Interviewer: The target is a bacterial VOC domain-containing protein, and the binder is a 63-residue minibinder.

The target's sequence is: MKLKYTILYVENVAETLAFYERAFGLTRGMLHPSGDYGELATGETTLSFSSRSLMRSLGKDPAAPDPARPTFEIAFETTDVDAAYARAVEAGATASQPPRREEWGQVTSYVKDPDGYLVEICSPVPAQP

The starting binder is: GKLRSAEEEEEIREWLEFETDFLRRRFGGDEHAEEYERLVAEKEPESPEELARRFFEFLQKHQ

Computed backbone of the complex, before any changes:
Amino acid sequence: MKLKYTILYVENVAETLAFYERAFGLTRGMLHPSGDYGELATGETTLSFSSRSLMRSLGKDPAAPDPARPTFEIAFETTDVDAAYARAVEAGATASQPPRREEWGQVTSYVKDPDGYLVEICSPVPAQP
Amino acid sequence: GKLRSAEEEEEIREWLEFETDFLRRRFGGDEHAEEYERLVAEKEPESPEELARRFFEFLQKHQ
């Protein structure tokens, strides 16, 4: 069994793709000409987005996330968390937690994307003895 | 008879071409694209939006 892709429900797929490209330097995989579905080229697991209007038409009852009450996060790993965090905020992410070194040695930071989804920008987890 | 406008017919053709091209790239061959084309030919979509919904459902079933 493999985790092949994740689908975030968003208001505007084209704007979300553009944001992730600017904020994190990711590459677009596709945007359907309807504008209702798109993917980033994120390797073995695809990060993808569906419009909430498409999901309603498919019989789902999607809600926008409540940014004060997240139920999941996505995490991007980088070797320079300070630079990546600054880039994301400059691209329009909402600052949530600036870079902080944790007790276990990892640097973590958090932003919210345009829909309010929680996104972690972090360094690699240090090797354990 | 169909109730689609000429504009909708053109969009359906263009979107189908995009969809089948993507399936060939995504799955590295013709199998899924040809299956999808057959499904669309067996039951023509009433609108470009219906075609897009069917593509999303097809993609979910095959990934």

What does the site look like?

Designer: Target strands supply Y5, M30, Y37 and E39, alongside a loop carrying H32, P33 and S34 and a helix carrying L54, M55, S57 and L58. The binder meets them mainly with helices 1 and 3. All structures and outcomes here are computed predictions, with no experimental confirmation.

Interviewer: How would you characterise the impact of the binder substitutions F18W and F55Y on the bound state?

Designer: It is predicted to be greatly destabilised. F18 in helix 1 rests against target M30, H32 and P33, and F55 in helix 3 also meets that histidine. The mutant has no reliable pose, so contacts cannot show which enlarged ring is responsible. The starting design remains the running best.

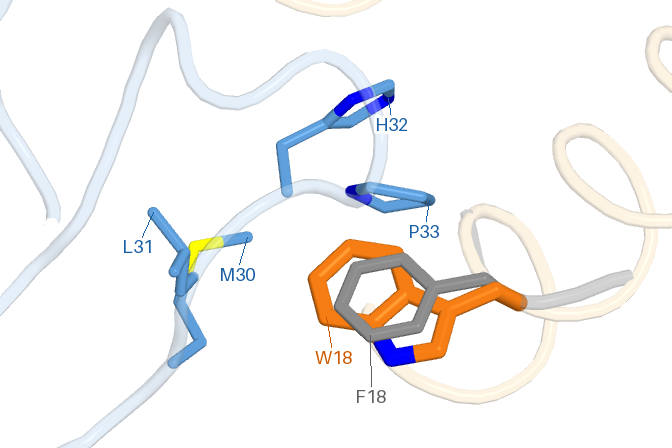
F18W is overlaid on the earlier pose, with the old side chain gray, the new one orange and target M30, L31, H32 and P33 blue. In every panel, a dashed line is a polar contact in that particular model; the text goes by what most predictions agree on, which may be fewer bonds.

Interviewer: Is binding enhanced by E19D with Q63R?

Designer: No, predicted binding is sharply diminished. In helix 1, D19 keeps E19's hydrogen bond to target H32 but, one carbon shorter, loses the packing against it. At the binder's tail, R63 still meets target Y5 and adds packing and a hydrogen bond with Y37. The lost packing may matter more, but the effects are not separated.

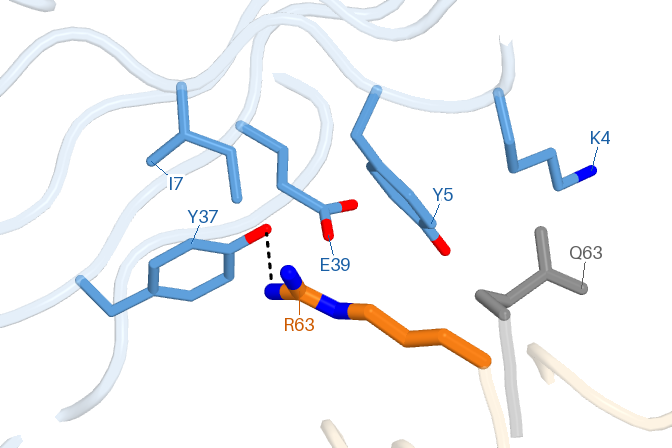
Q63R is shown with target Y5, Y37 and E39.

Interviewer: Does F22I with Q63S strengthen the binder's hold?

Designer: No, modelled binding gets much weaker. F22 in helix 1 lies against target M30, and Q63 against target Y5. Both replacements have less reach, which might undo those contacts, but the mutant cannot be placed with confidence.

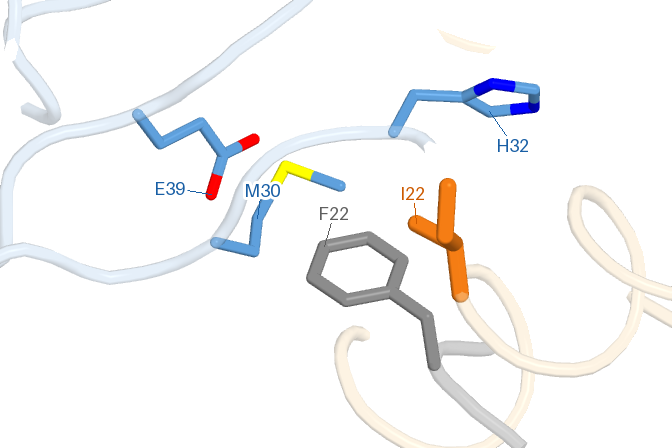
F22I is shown with target M30, H32 and E39.

Interviewer: True or false: F18Y with L59K would boost affinity.

Designer: False; predicted affinity falls steeply, and no dependable pose emerges. Y18 adds a hydroxyl to the ring facing target M30, H32 and P33. K59 puts a charge in helix 3 where leucine only grazes target Y5, Y37 and E39. Either polar group could be costly to bury.

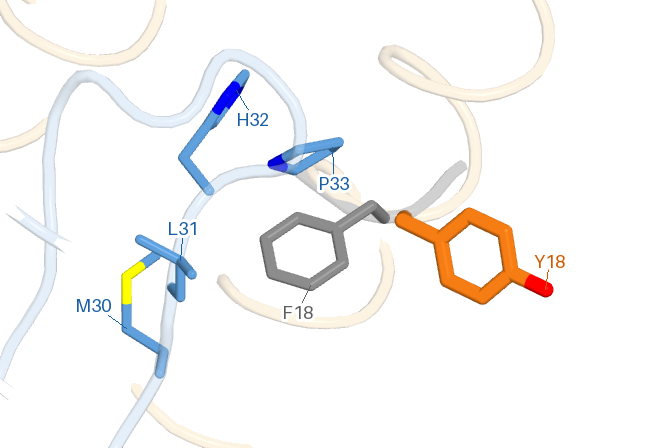
F18Y is overlaid on the earlier pose beside target M30, H32 and P33.

Interviewer: Would E19Q with F22K be a gain or a loss?

Designer: A large predicted loss. The pair removes the charge from the binder's hydrogen-bonding partner for target H32 and replaces the ring on target M30 with lysine. Methionine generally suits aromatic neighbours, but with the mutant's placement uncertain, that explanation is tentative.

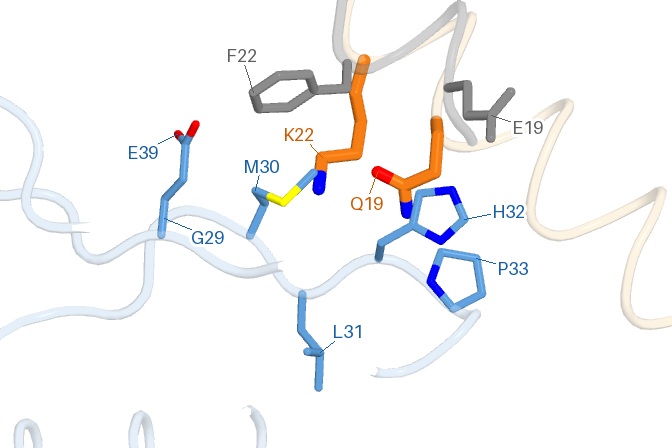
E19Q and F22K are overlaid on the earlier pose near target M30, H32 and E39.

Interviewer: How do F56L and E57D affect the bound state?

Designer: It is destabilised in the prediction. F56 in helix 3 spans target Y37, L54, M55 and L58, whereas leucine reaches only Y37. D57 also gives up E57's contact with target L58. Together, the smaller side chains appear to leave the target helix's hydrophobic face uncovered.

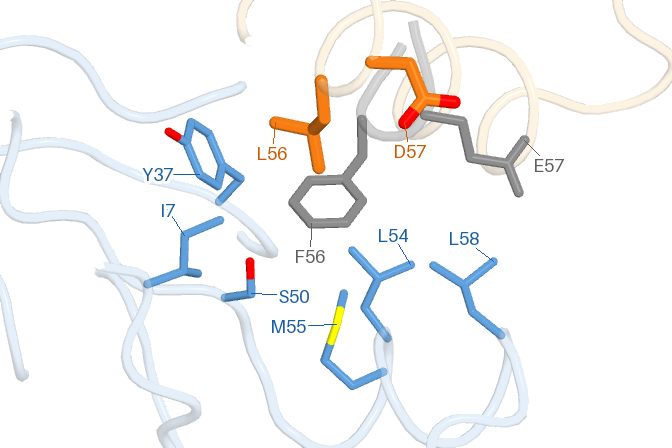
F56L and E57D are shown with target Y37, L54, M55 and L58.

Interviewer: Is binding enhanced when F18W is paired with E57A?

Designer: No, it is predicted to diminish. W18 keeps phenylalanine's contacts and adds target L31, while A57 lets go of target L58. Either the extra contact fails to repay that loss, or the bigger ring carries a cost of its own.

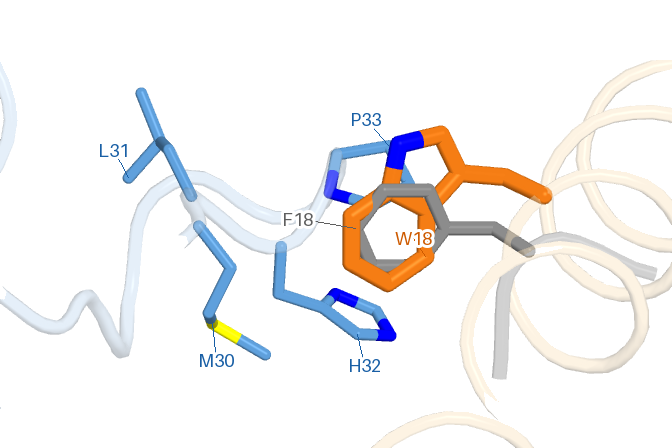
F18W is shown with target M30, L31, H32 and P33.

Interviewer: Does W15Y with F55W strengthen the hold?

Designer: Yes, it strengthens predicted binding, and this mutant becomes the running best. Y15 in helix 1 covers target H32, P33 and S34, as tryptophan does. W55 extends from target H32 to M30 and Y37, and binder R53 gains contact with target L54. The broader ring at 55 plausibly bridges loop and strands, though neither substitution is tested alone.

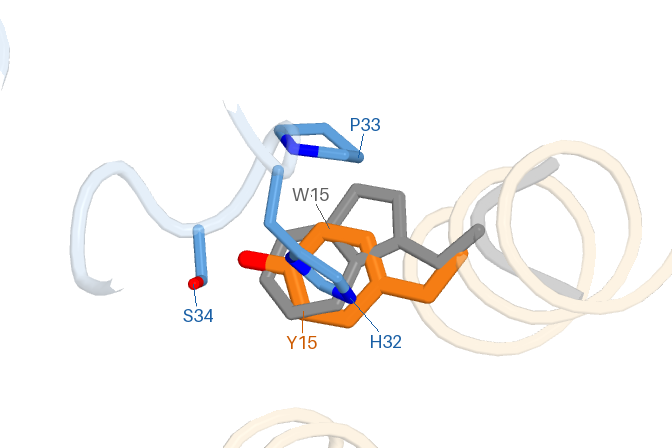
W15Y is shown with target H32, P33 and S34.

Interviewer: True or false: adding R26A and E57L would boost affinity.

Designer: False; computed affinity drops far below the running best. Alanine cannot form the salt bridge from R26 in helix 1 to target E39. Leucine might seem suited to E57's neighbour, target L58, but without a trustworthy pose its contribution is unclear.

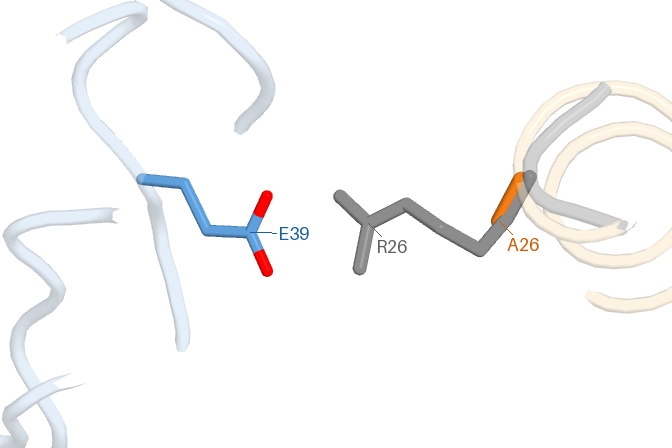
R26A is overlaid on the earlier pose beside target E39.

Interviewer: Would R53L with W55Y be a gain or a loss?

Designer: A heavy loss, as modelled. R53 in helix 3 lies along target L54, S57 and L58, while leucine meets only L58. Y55 keeps target H32 but loses M30 and Y37. Elsewhere, binder F56 trades target M55 and L58 for H32, and binder R26 replaces Q60 in hydrogen bonding to target Y5. This suggests a shifted interface with poorer hydrophobic coverage.

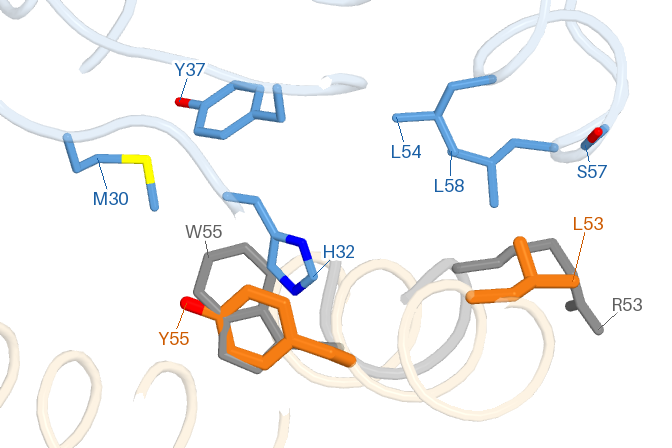
R53L and W55Y are shown with target M30, H32, Y37, L54, S57 and L58.

Interviewer: What is the impact of R26Y and E57Q on the bound state?

Designer: It is expected to be strongly destabilised. Tyrosine removes the positive charge facing target E39, and glutamine neutralises the side chain beside target L58. Again, changing these two binder positions together leaves the pose unresolved, so the cause cannot be assigned.

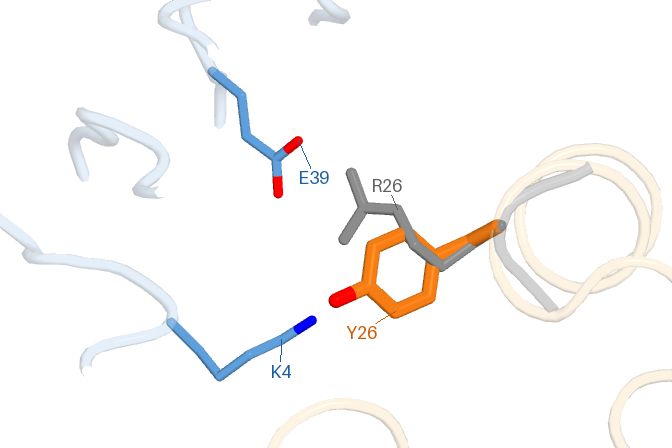
R26Y is overlaid on the earlier pose beside target K4 and E39.

Interviewer: Is binding enhanced by L59Y with Q60M?

Designer: Yes, predicted binding is enhanced, and both helix 3 substitutions join the running best. Where L59 just brushes target Y37, Y59 packs against Y37 and E39 and hydrogen bonds to that glutamate. M60 gives up Q60's hydrogen bond to target Y5 but lies against both Y5 and Y37. The pair seems to cover the strands more fully, offering a hydroxyl to the acid and a flexible nonpolar chain to the rings.

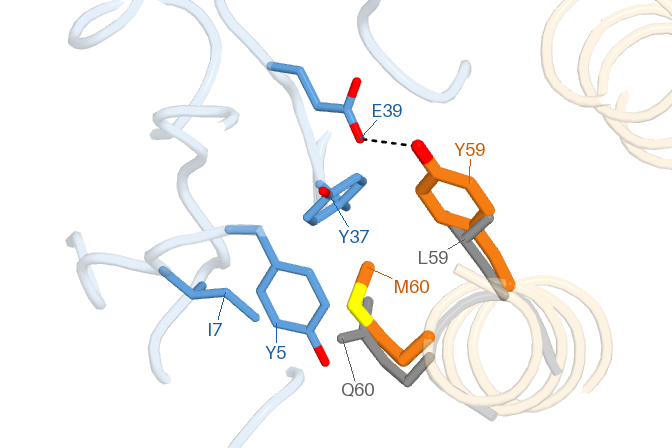
L59Y and Q60M are shown with target Y5, I7, Y37 and E39.

Interviewer: Does E19P with A52F strengthen the hold?

Designer: No, modelled binding gets far weaker. In helix 3, A52 scarcely reaches the target, whereas F52 meets its H32, S34, D36, Y37 and L54. Yet P19, though touching target H32 and P33, loses the hydrogen bond to H32. Binder F18 comes off target M30 and H32, and binder R53 exchanges packing on target L54 for a hydrogen bond to S57. Proline may distort helix 1, or the new ring may displace its neighbours.

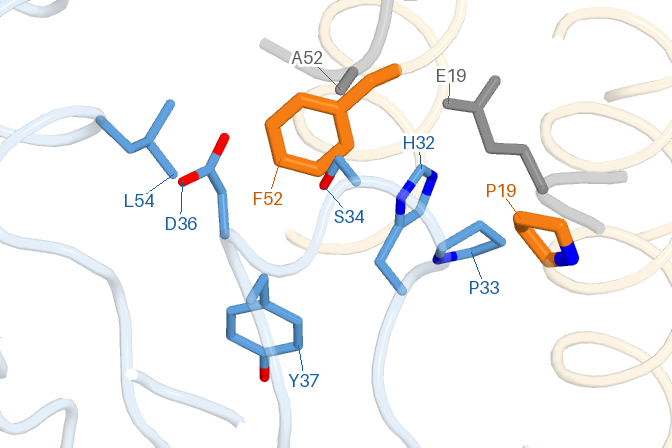
E19P and A52F are shown with target H32, P33, S34, D36, Y37 and L54.

Interviewer: True or false: E14R with E17A would boost affinity.

Designer: False; predicted affinity stays about level, and the running best stands. Neither helix 1 glutamate has a lasting target contact. R14 merely skims target P33 and A17 stays clear, so these positions seem peripheral.

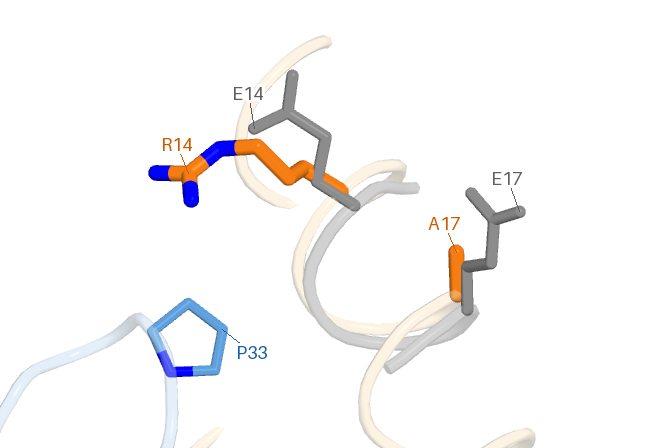
E14R and E17A are shown with target P33.

Interviewer: Would F22L with Y59W be a gain or a loss?

Designer: A predicted loss. L22 still meets target M30. W59 keeps the contact with target Y37 and the hydrogen bond to E39, but no longer packs against that glutamate. Both W59 and binder Q63 gain hydrogen bonds to target Y5, so the contacts do not clearly explain the decline.

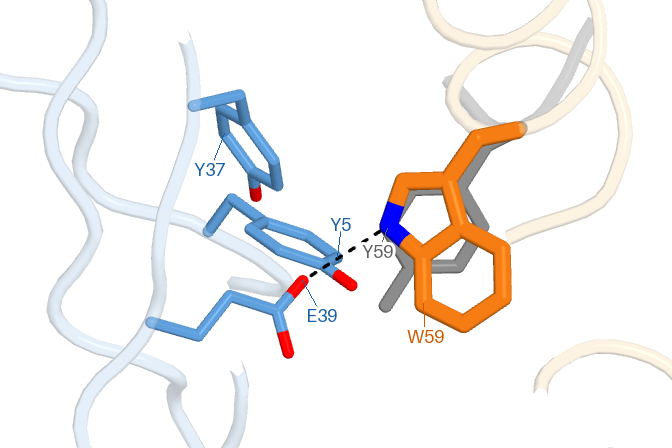
Y59W is shown with target Y5, Y37 and E39.

Interviewer: How would you characterise the impact of E17A with R53A?

Designer: The modelled bound state is essentially unaltered, and neither is carried forward. Position 17 remains free of steady contact, while A53 only grazes target L54 and L58. Arginine's packing along the target helix therefore looks dispensable, which suggests that the R53L and W55Y loss comes from tyrosine at 55 or from leucine specifically.

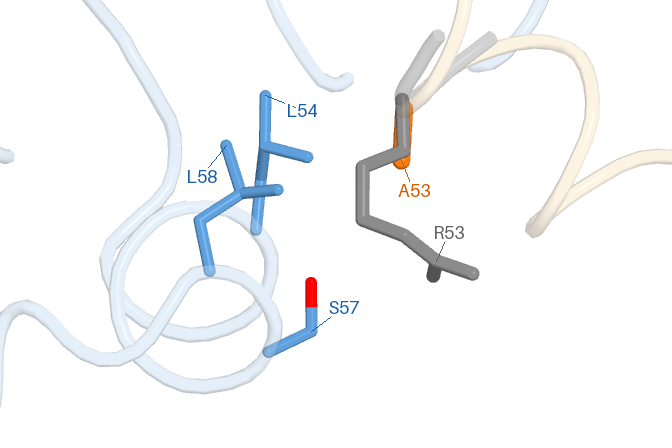
R53A is shown with target L54, S57 and L58.

Interviewer: Which design is best overall?

Designer: The one carrying W15Y, F55W, L59Y and Q60M. It is predicted to bind far better than the start, with a confidently modelled interface.

Its sequence is: GKLRSAEEEEEIREYLEFETDFLRRRFGGDEHAEEYERLVAEKEPESPEELARRWFEFYMKHQ

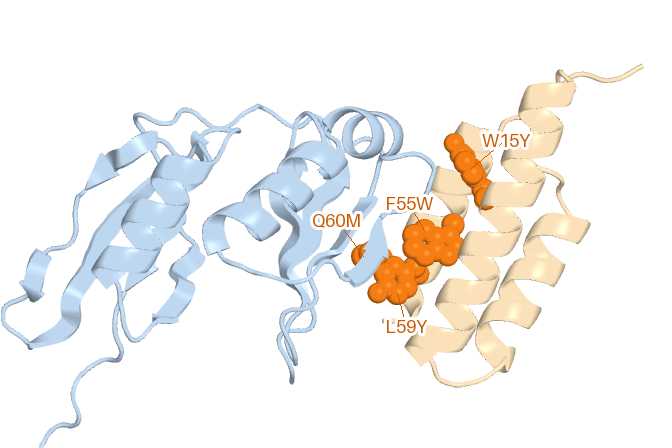
The final complex shows the target in pale blue and the binder in pale orange, with side chains that differ from the start as orange spheres.

Interviewer: What does this target want from a binder?

Designer: The predictions favor broad aromatic coverage with a few well-placed polar groups. On binder helix 1, that means rings at 15, 18 and 22 over the target's loop and M30, plus glutamate at 19 to pack against and hydrogen bond with target H32. On helix 3, they favor tryptophan at 55 across target M30, H32 and Y37, and phenylalanine at 56 against the target's hydrophobic helix. Tyrosine at 59 serves target Y37 and E39, and methionine at 60 serves target Y5 and Y37.

Because the substitutions come in pairs, the cautions are provisional. Binder R26 and E57 look worth keeping, since every mutant replacing either fares worse, although R26's salt bridge is not among the final design's contacts. Binder positions 14, 17 and 53 tolerate some change. The predictions discourage shrinking 19, 22, 55 or 56, enlarging 18, putting proline in helix 1, and adding new contacts at the expense of those around target M30, H32 and L58.